A glutamine on the helical surface of LfgN, from Photobacterium, stood out in the site because every CDR loop of the starting nanobody reached it. All structures and binding effects described here were computed, not measured.

Target sequence: MSQKSISIIKRFIQDIHNDLSDYQQLYQLLKVQHYNMLHRNGDKLTAMAEPHQHLLQQLQLRAEQRTRLLNQLGMDSSPDSINRLIAALPSQYRHPVSGKWQKLKELVHTCMAQNERNSRLLMMQQDILTQVLHPDNDATYQPA

Starting nanobody: EVQLVESGGGLVQAGGSLRLSCVASGIPIEDLFLAWYRQPPGNERDWVATIYEASATYADSVKGRFTVSRDNAKNTLYLQMNSLEPEDTATYYCWDIDSDIWGQGTLVTVSS

Co-folded model of the target and the binder:
């Protein structure tokens, strides 16, 4: 294993650690967001918007850096490419890194599911307002 | 009931450093979802940094200069502020996001 390859491996492992930590914060943010949407606490939702956006930016930048790192190895960022990278690690790293990568994928799915729940809640609230503001729901009869 | 008390503010010259403390009581700090905010004179509160377990995020204006950390034995959140600029002048608050409890604030003044 070349010195350059060892450096790339260390960066990949560190990115997984950083993502695990940041996605844990994102999940907590999404739960707090959901609670405050239900309770209509607009002030708290406003106060959390900037930390939420910066965390998303931090995650997006890291994902872009990871793609560039994989491209340096002649790989794309597909799940198959990452699985091949993990399989090619020195044996002492293979199982620990694979385990953390699996935990990260599960956490990302958990965050996606919570984000979808939050989005559906917002859309339901907007749909109710639309029905109230546009009283065209008396479609059964129209008097002459 | 959660109580948060900030300290460590004061007058410092540009380029200097300060460390702010936020002591929590009523709940162990190690699992709290915590943030630092600051309110410049005559302005609204601005977000500075957030910490949850091992994850910290920072506003662009402070990234690389400020660091959040915790001391669980002292039940204290810290904000280490380096390379201070006059624009960092503000009252700094800690916030327990889950309980929605704010501290009273500590004033930081950075002079030219």
């Amino acid at each position: 294993m070349s010195q350059k390859s060892i450096s790339i491996i260390k960066r990949f492992i560190q990115d997984i650690h950083n993502d695990l930590s940041d996605y844990q914060q994102l999940y907590q943010l999404l739960k707090v967001q959901h609670y405050n949407m239900l309770h209509r606490n607009g002030d708290k939702l406003t106060a959390m918007a900037e930390p939420h956006q910066h965390l998303l930016q931090q995650l997006q930048l890291r994902a872009e850096q990871r793609t560039r790192l994989l491209n340096q190895l002649g790989m794309d960022s597909s799940p198959d490419s990452i699985n091949r990278l993990i399989a090619a690690l020195p044996s002492q790293y293979r199982h620990p890194v694979s385990g953390k990568w699996q935990k990260l994928k599960e956490l990302v799915h958990t965050c996606m599911a919570q984000n979808e729940r939050n989005s559906r809640l917002l859309m339901m609230q907007q749909d109710i307002l639309t029905q109230v503001l546009h009283p065209d729901n008396d479609a059964t009869y129209q008097p002459a | 009931e959660v109580q948060l008390v900030e300290s460590g503010g004061g007058l410092v010259q540009a380029g200097g450093s300060l460390r702010l403390s936020c002591v929590a009581s009523g709940i162990p700090i190690e699992d709290l979802f915590l943030a630092w905010y600051r309110q410049p004179p005559g302005n609204e509160r601005d977000w500075v940094a957030t910490i949850y377990e091992a994850s910290a995020t920072y506003a662009d204006s402070v990234k690389g200069r400020f660091t959040v950390s915790r001391d669980n034995a002292k039940n204290t959140l810290y904000l280490q502020m380096n390379s201070l600029e006059p624009e960092d002048t503000a009252t700094y608050y800690c916030w327990d996001i889950d309980s929605d409890i704010w501290g009273q604030g500590t004033l930081v003044t950075v002079s030219s």

Numbering is sequential along each chain and follows no antibody scheme. The glutamine, target Q28, hydrogen-bonded to binder Y52 and D98 and lay against binder F33. Nearby, binder S55 hydrogen-bonded to target D22 and Q25. Binder Y37, W47, T57, W95, I97 and D100 covered another helical stretch of the target, from K44 to L55. This nanobody served as the first working design.

## Mutant 1: A54E

The CDR2 mutation A54E was predicted to impair binding. Alanine had only grazed target S21, and glutamate added a similarly faint contact with target H17. A charge without a firm partner may have been unfavorable in this setting, but such marginal contacts did not establish a cause. The starting design was retained.

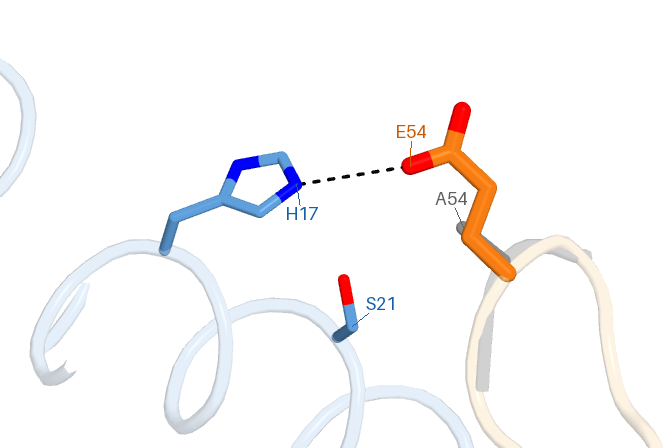
A54E beside target H17 and S21, with the old side chain gray, the new one orange and target residues blue. Throughout, dashed lines are the polar contacts of just the one model drawn; a bond that most other predictions lack is treated as absent in the text.

## Mutant 2: Y52R, T57V, D100E

Together, Y52R, T57V and D100E gave a much poorer predicted binder and were dropped. Binder Y52 had rested on target Q24, Q25 and Q28, while binder T57 met target L55 and binder D100 met target K44. The mutant could not be placed reliably on the target. Removing a flat ring from the glutamine amides was a plausible cost, although no mutation was tested separately.

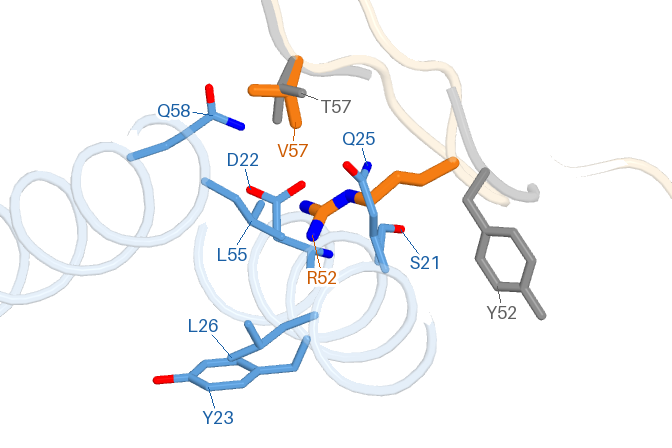
Y52R and T57V overlaid on the earlier pose, near target D22, Q25, L55 and Q58.

## Mutant 3: Y52F, S55P, I97F

With Y52F, S55P and I97F, the modelled interface deteriorated sharply, and no dependable binding mode emerged. Phenylalanine lacks the hydroxyl of binder Y52, which had bonded to target Q28. Proline lacks both the hydroxyl and backbone NH of binder S55, which had engaged target D22 and Q25. A ring replacing binder I97 might also have crowded target V32 and M48. None was kept.

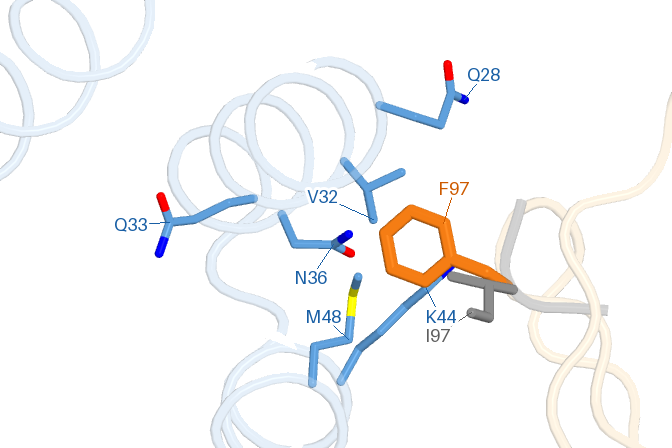
I97F superimposed on the earlier pose, among target Q28, V32, K44 and M48.

## Mutant 4: F33L

The CDR1 mutation F33L was predicted to improve binding. Phenylalanine had spanned target Q25, Q28, L29, V32 and M48. Leucine kept Q25, Q28 and L29 but gave up the others, while binder S55 gained packing against target D22. The smaller hydrophobic side chain may have let CDR2 settle closer, suggesting that fit mattered more than reach. This mutant became the working design.

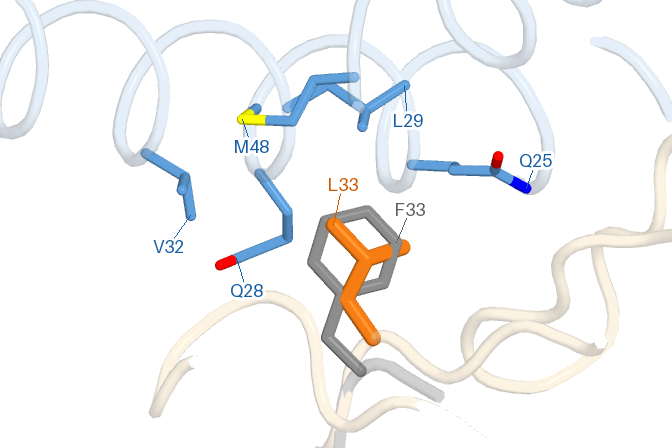
F33L with target Q25, Q28, L29, V32 and M48.

## Mutant 5: D98R

The CDR3 mutant D98R was expected to be a far weaker binder and was set aside. In the working design, binder D98 now hydrogen-bonded through its backbone to target K44. Reversing the charge near that lysine, or disturbing the loop, could have been costly in this sequence background. The mutant's placement was too uncertain to tell.

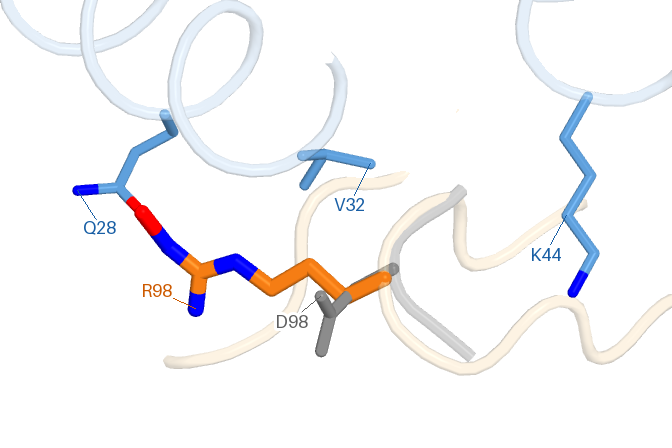
D98R with target Q28, V32 and K44.

## Mutant 6: D98Y

At the same position, D98Y was predicted to diminish binding greatly. No credible complex was obtained. Tyrosine could in principle have preserved the backbone bond to target K44, so its bulk or the lost negative charge may have unsettled the loop. Aspartate stayed in the working design.

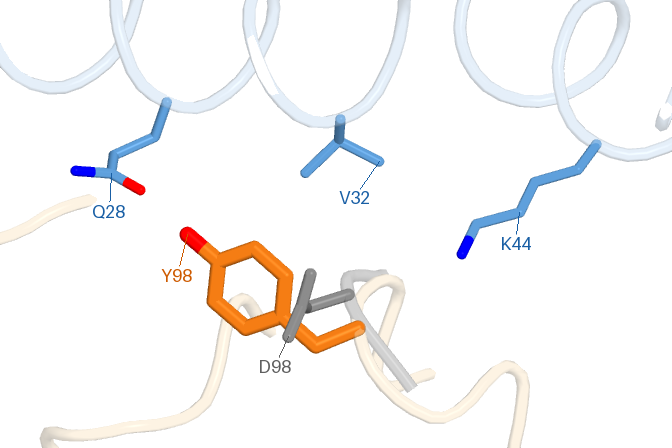
D98Y laid onto the earlier pose, beside target Q28, V32 and K44.

## Mutant 7: A54E, A56T, D98R

Combining A54E, A56T and D98R produced a far poorer predicted binder, which was discarded. Binder A54 had brushed target S21, and the backbones of binder A56 and D98 had bonded to target Q58 and K44, respectively. The new contacts could not be assigned. Since A54E and D98R had each been unfavorable alone, the result said little about A56T.

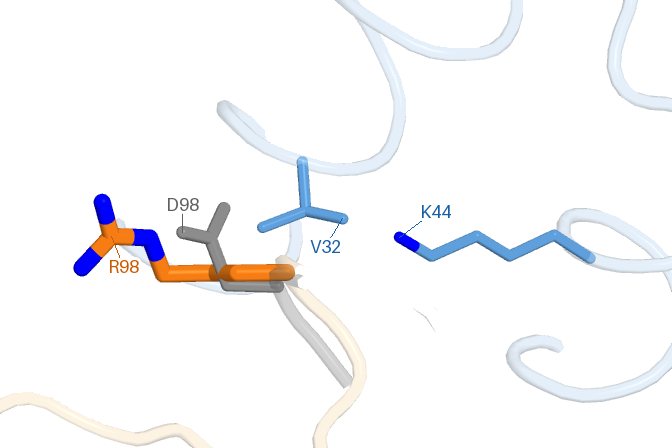
D98R overlaid on the earlier pose, near target V32 and K44.

## Mutant 8: T50L, E53D, S99R

The mutations T50L, E53D and S99R were predicted to impair binding severely. Binder T50 had lightly touched target Q25 and P51, and leucine packed against both as well as target L29. However, binder positions 53 and 99 lost their faint contacts with target Q24 and K44, respectively.

Elsewhere, binder L33 left target Q25, binder Y52 lost its hydrogen bond to target Q28, and binder T57 left target L55. New local packing seemed to come at the expense of the surrounding fit, though no single mutation could be blamed. The set was rejected.

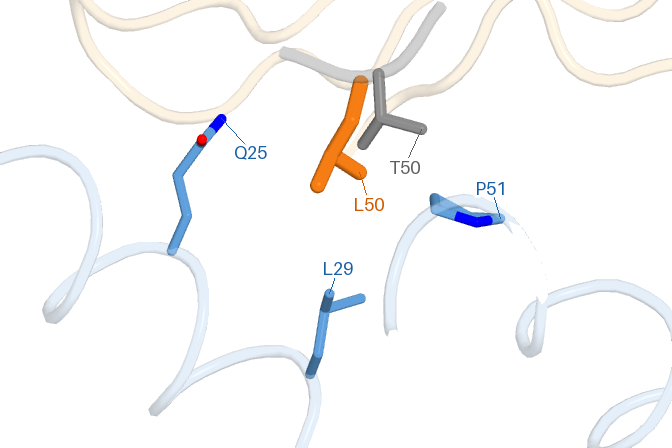
T50L with target Q25, L29 and P51.

## Mutant 9: T50Y

The modelled interface deteriorated greatly with T50Y alone. Threonine had sat just within reach of target Q25 and P51, whereas the tyrosine mutant had no well-defined position on the target. The space between these helical stretches was probably too tight for a large ring, a reading compatible with mutant 8. Threonine was retained.

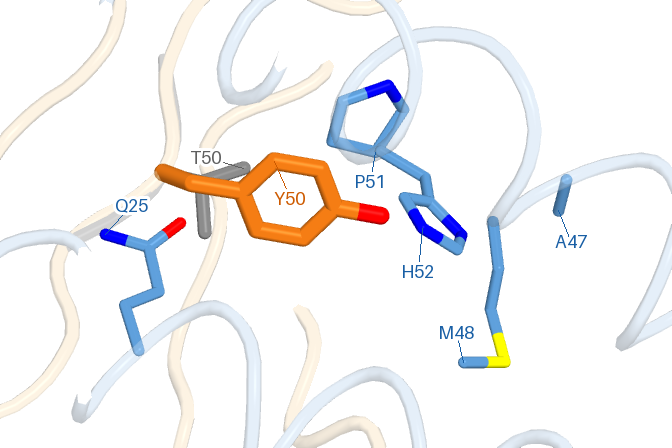
T50Y superimposed on the earlier pose, among target Q25, A47, M48 and P51.

## Mutant 10: L33F, T57I, D100F

The mutant carrying L33F, T57I and D100F was expected to be a much weaker binder and was not adopted. It restored the ring beside target Q25, Q28 and L29, enlarged the side chain on target L55, and removed an acidic neighbor of target K44. No trustworthy pose resulted. Because the starting design had accommodated F33, that reversal alone seemed unlikely to explain the whole loss.

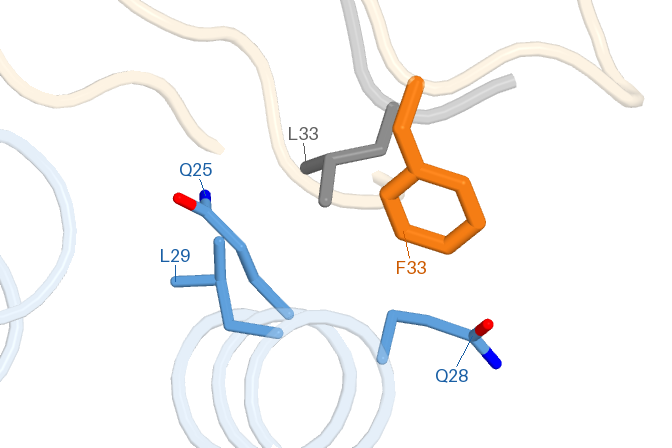
L33F laid onto the earlier pose, beside target Q25, Q28 and L29.

## Mutant 11: P28D, E53Q, D98R

Together, P28D, E53Q and D98R were predicted to boost binding. Binder position 98 exchanged its backbone bond to target K44 for a hydrogen bond to target Q28 and packing on target V32. Arginine suits such a pairing, having a polar tip on a long aliphatic stem. Meanwhile, binder Y52 lost its own hydrogen bond to target Q28.

Binder position 28 had no stable target contact before or after, and position 53 lost its slight touch on target Q24. The contacts therefore did not explain why D98R fared so differently here than alone. Its companions may have altered loop shape or charge balance. All three mutations entered the working design.

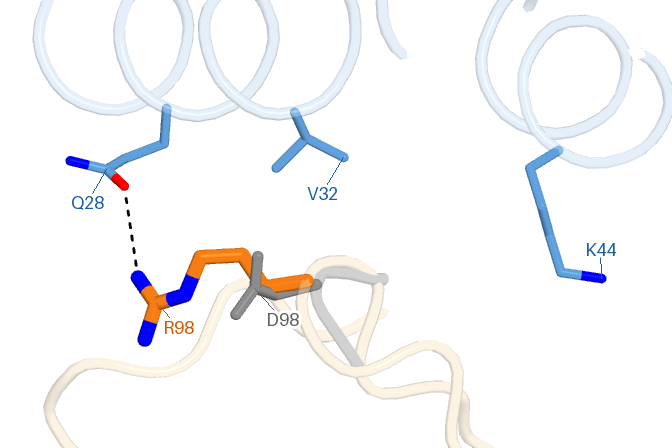
D98R beside target Q28, V32 and K44.

## Mutant 12: A54E

In the new working design, A54E left predicted binding essentially unchanged. Where alanine had skimmed target S21, glutamate now hydrogen-bonded to target H17. That bond may have just repaid the cost of drawing a charged group out of water, which would also fit the poorer outcome of mutant 1, where it was absent. Alanine was kept.

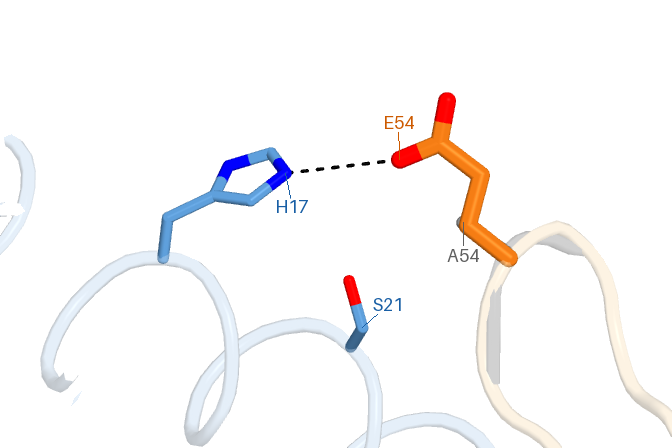
A54E with target H17 and S21.

## Mutant 13: A56I

The A56I mutant was neither a better nor a poorer predicted binder. Alanine's backbone bond to target Q58 gave way to glancing contacts with target Q25 and Q58, and binder L33 stopped packing on Q25. The larger side chain appeared to be tolerated without adding a snug fit, and it was not carried forward.

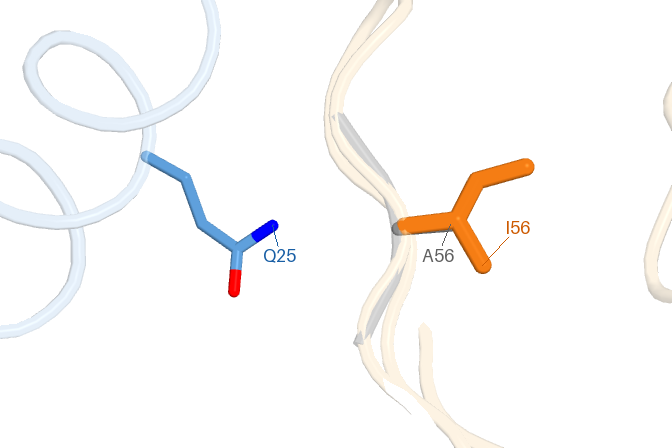
A56I beside target Q25.

## Mutant 14: L33W, S55H, T57S

The combination of L33W, S55H and T57S was predicted to diminish binding sharply and yielded no reliable complex. Tryptophan added bulk where leucine had fitted against target Q25, Q28 and L29. Histidine replaced the serine nestled among target S21, D22 and Q25, and T57S removed a methyl group near target L55. Crowding around Q25 was a reasonable but unproven explanation. The working design stood.

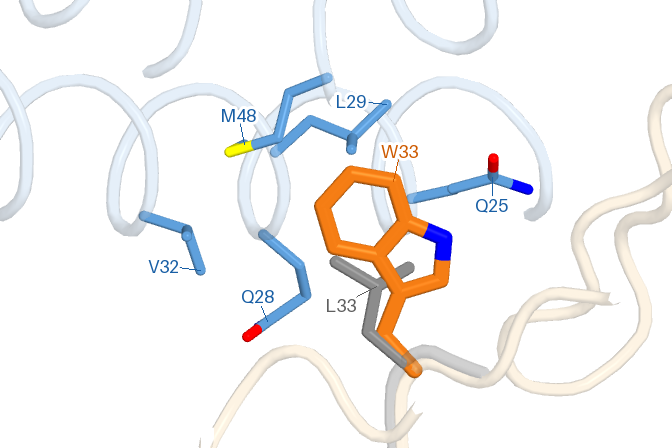
L33W overlaid on the earlier pose, among target Q25, Q28, L29, V32 and M48.

## Mutant 15: Y58T

With Y58T, the modelled interface held about level. Tyrosine had made only marginal contact with target H54. Threonine bonded to that histidine through its backbone, while binder A56 lost its backbone bond to target Q58. The gain and loss may have cancelled, and the ring appeared dispensable. The mutation was not retained.

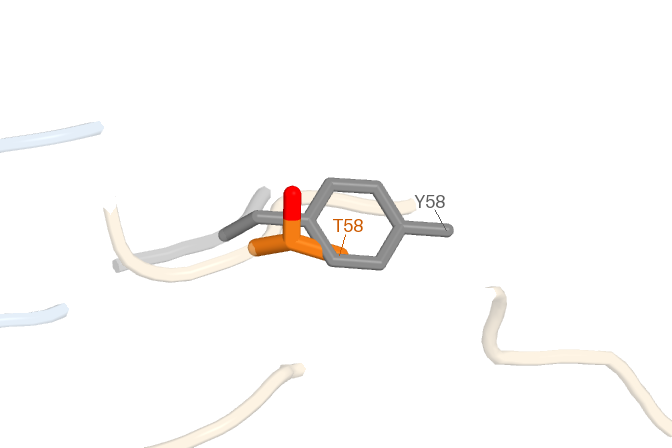
Y58T, with no target residue near enough to be drawn.

## Mutant 16: S55K, Y58F, W95S

The mutant with S55K, Y58F and W95S was expected to be a far weaker binder, and its position on the target was unresolved. Lysine replaced the compact serine bonded to target D22 and Q25, while W95S removed a broad ring from target K44 and A47. Either seemed a likelier cause than Y58F near target H54, given the tolerance seen in mutant 15, but none was isolated. All were dropped.

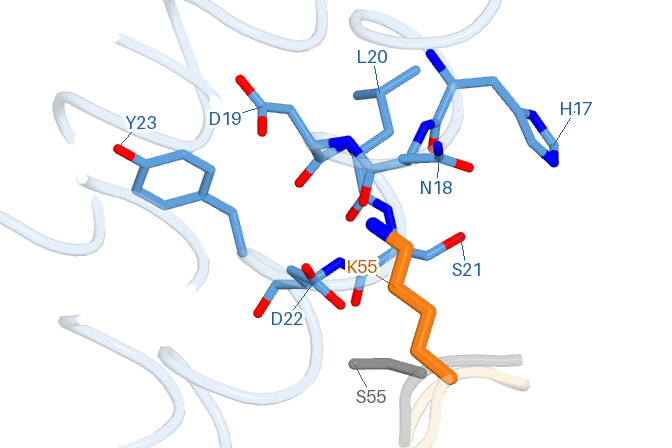
S55K superimposed on the earlier pose, near target H17, N18, S21 and D22.

## Final design and target preferences

The best design overall was mutant 11, carrying P28D, F33L, E53Q and D98R. It was expected to be a much stronger binder than the starting nanobody, and its interface was modelled with confidence.

Final sequence: EVQLVESGGGLVQAGGSLRLSCVASGIDIEDLLLAWYRQPPGNERDWVATIYQASATYADSVKGRFTVSRDNAKNTLYLQMNSLEPEDTATYYCWDIRSDIWGQGTLVTVSS

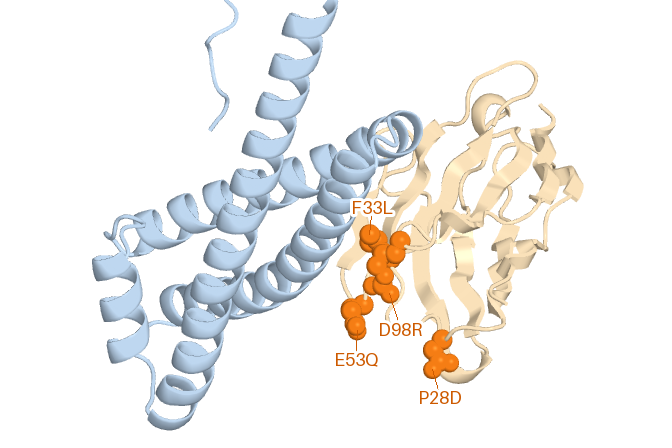
The final complex, with the target pale blue, the binder pale orange and side chains that differ from the start as orange spheres.

On the glutamine-rich helix, the predictions favored leucine over phenylalanine at binder position 33, against target Q25, Q28 and L29. The preferred designs kept aromatic Y52 across the target's glutamines and small, polar S55 bonded to target D22 and Q25. Binder R98 bridged target Q28 and V32, but was favored only alongside P28D and E53Q.

On the other helical stretch, the favored interface placed the large rings of binder W47 over target E50, P51 and H54, and of binder W95 over target K44 and A47. Binder Y37 bonded to the backbone of target A47. Branched T57 and I97 of the binder met target L55 and M48, respectively, and acidic D100 lay against target K44. Like Y52 and S55, these residues were never mutated alone, so their requirements remained inferences.

The predictions argued against bulk at binder position 50, tyrosine at 98, and combinations that replaced Y52, S55 or W95. Single mutations at binder positions 54, 56 and 58 brought no predicted gain. Overall, they favored compact side chains around target Q25, flanked by aromatic packing, with the hydrogen bonds of binder S55 left intact.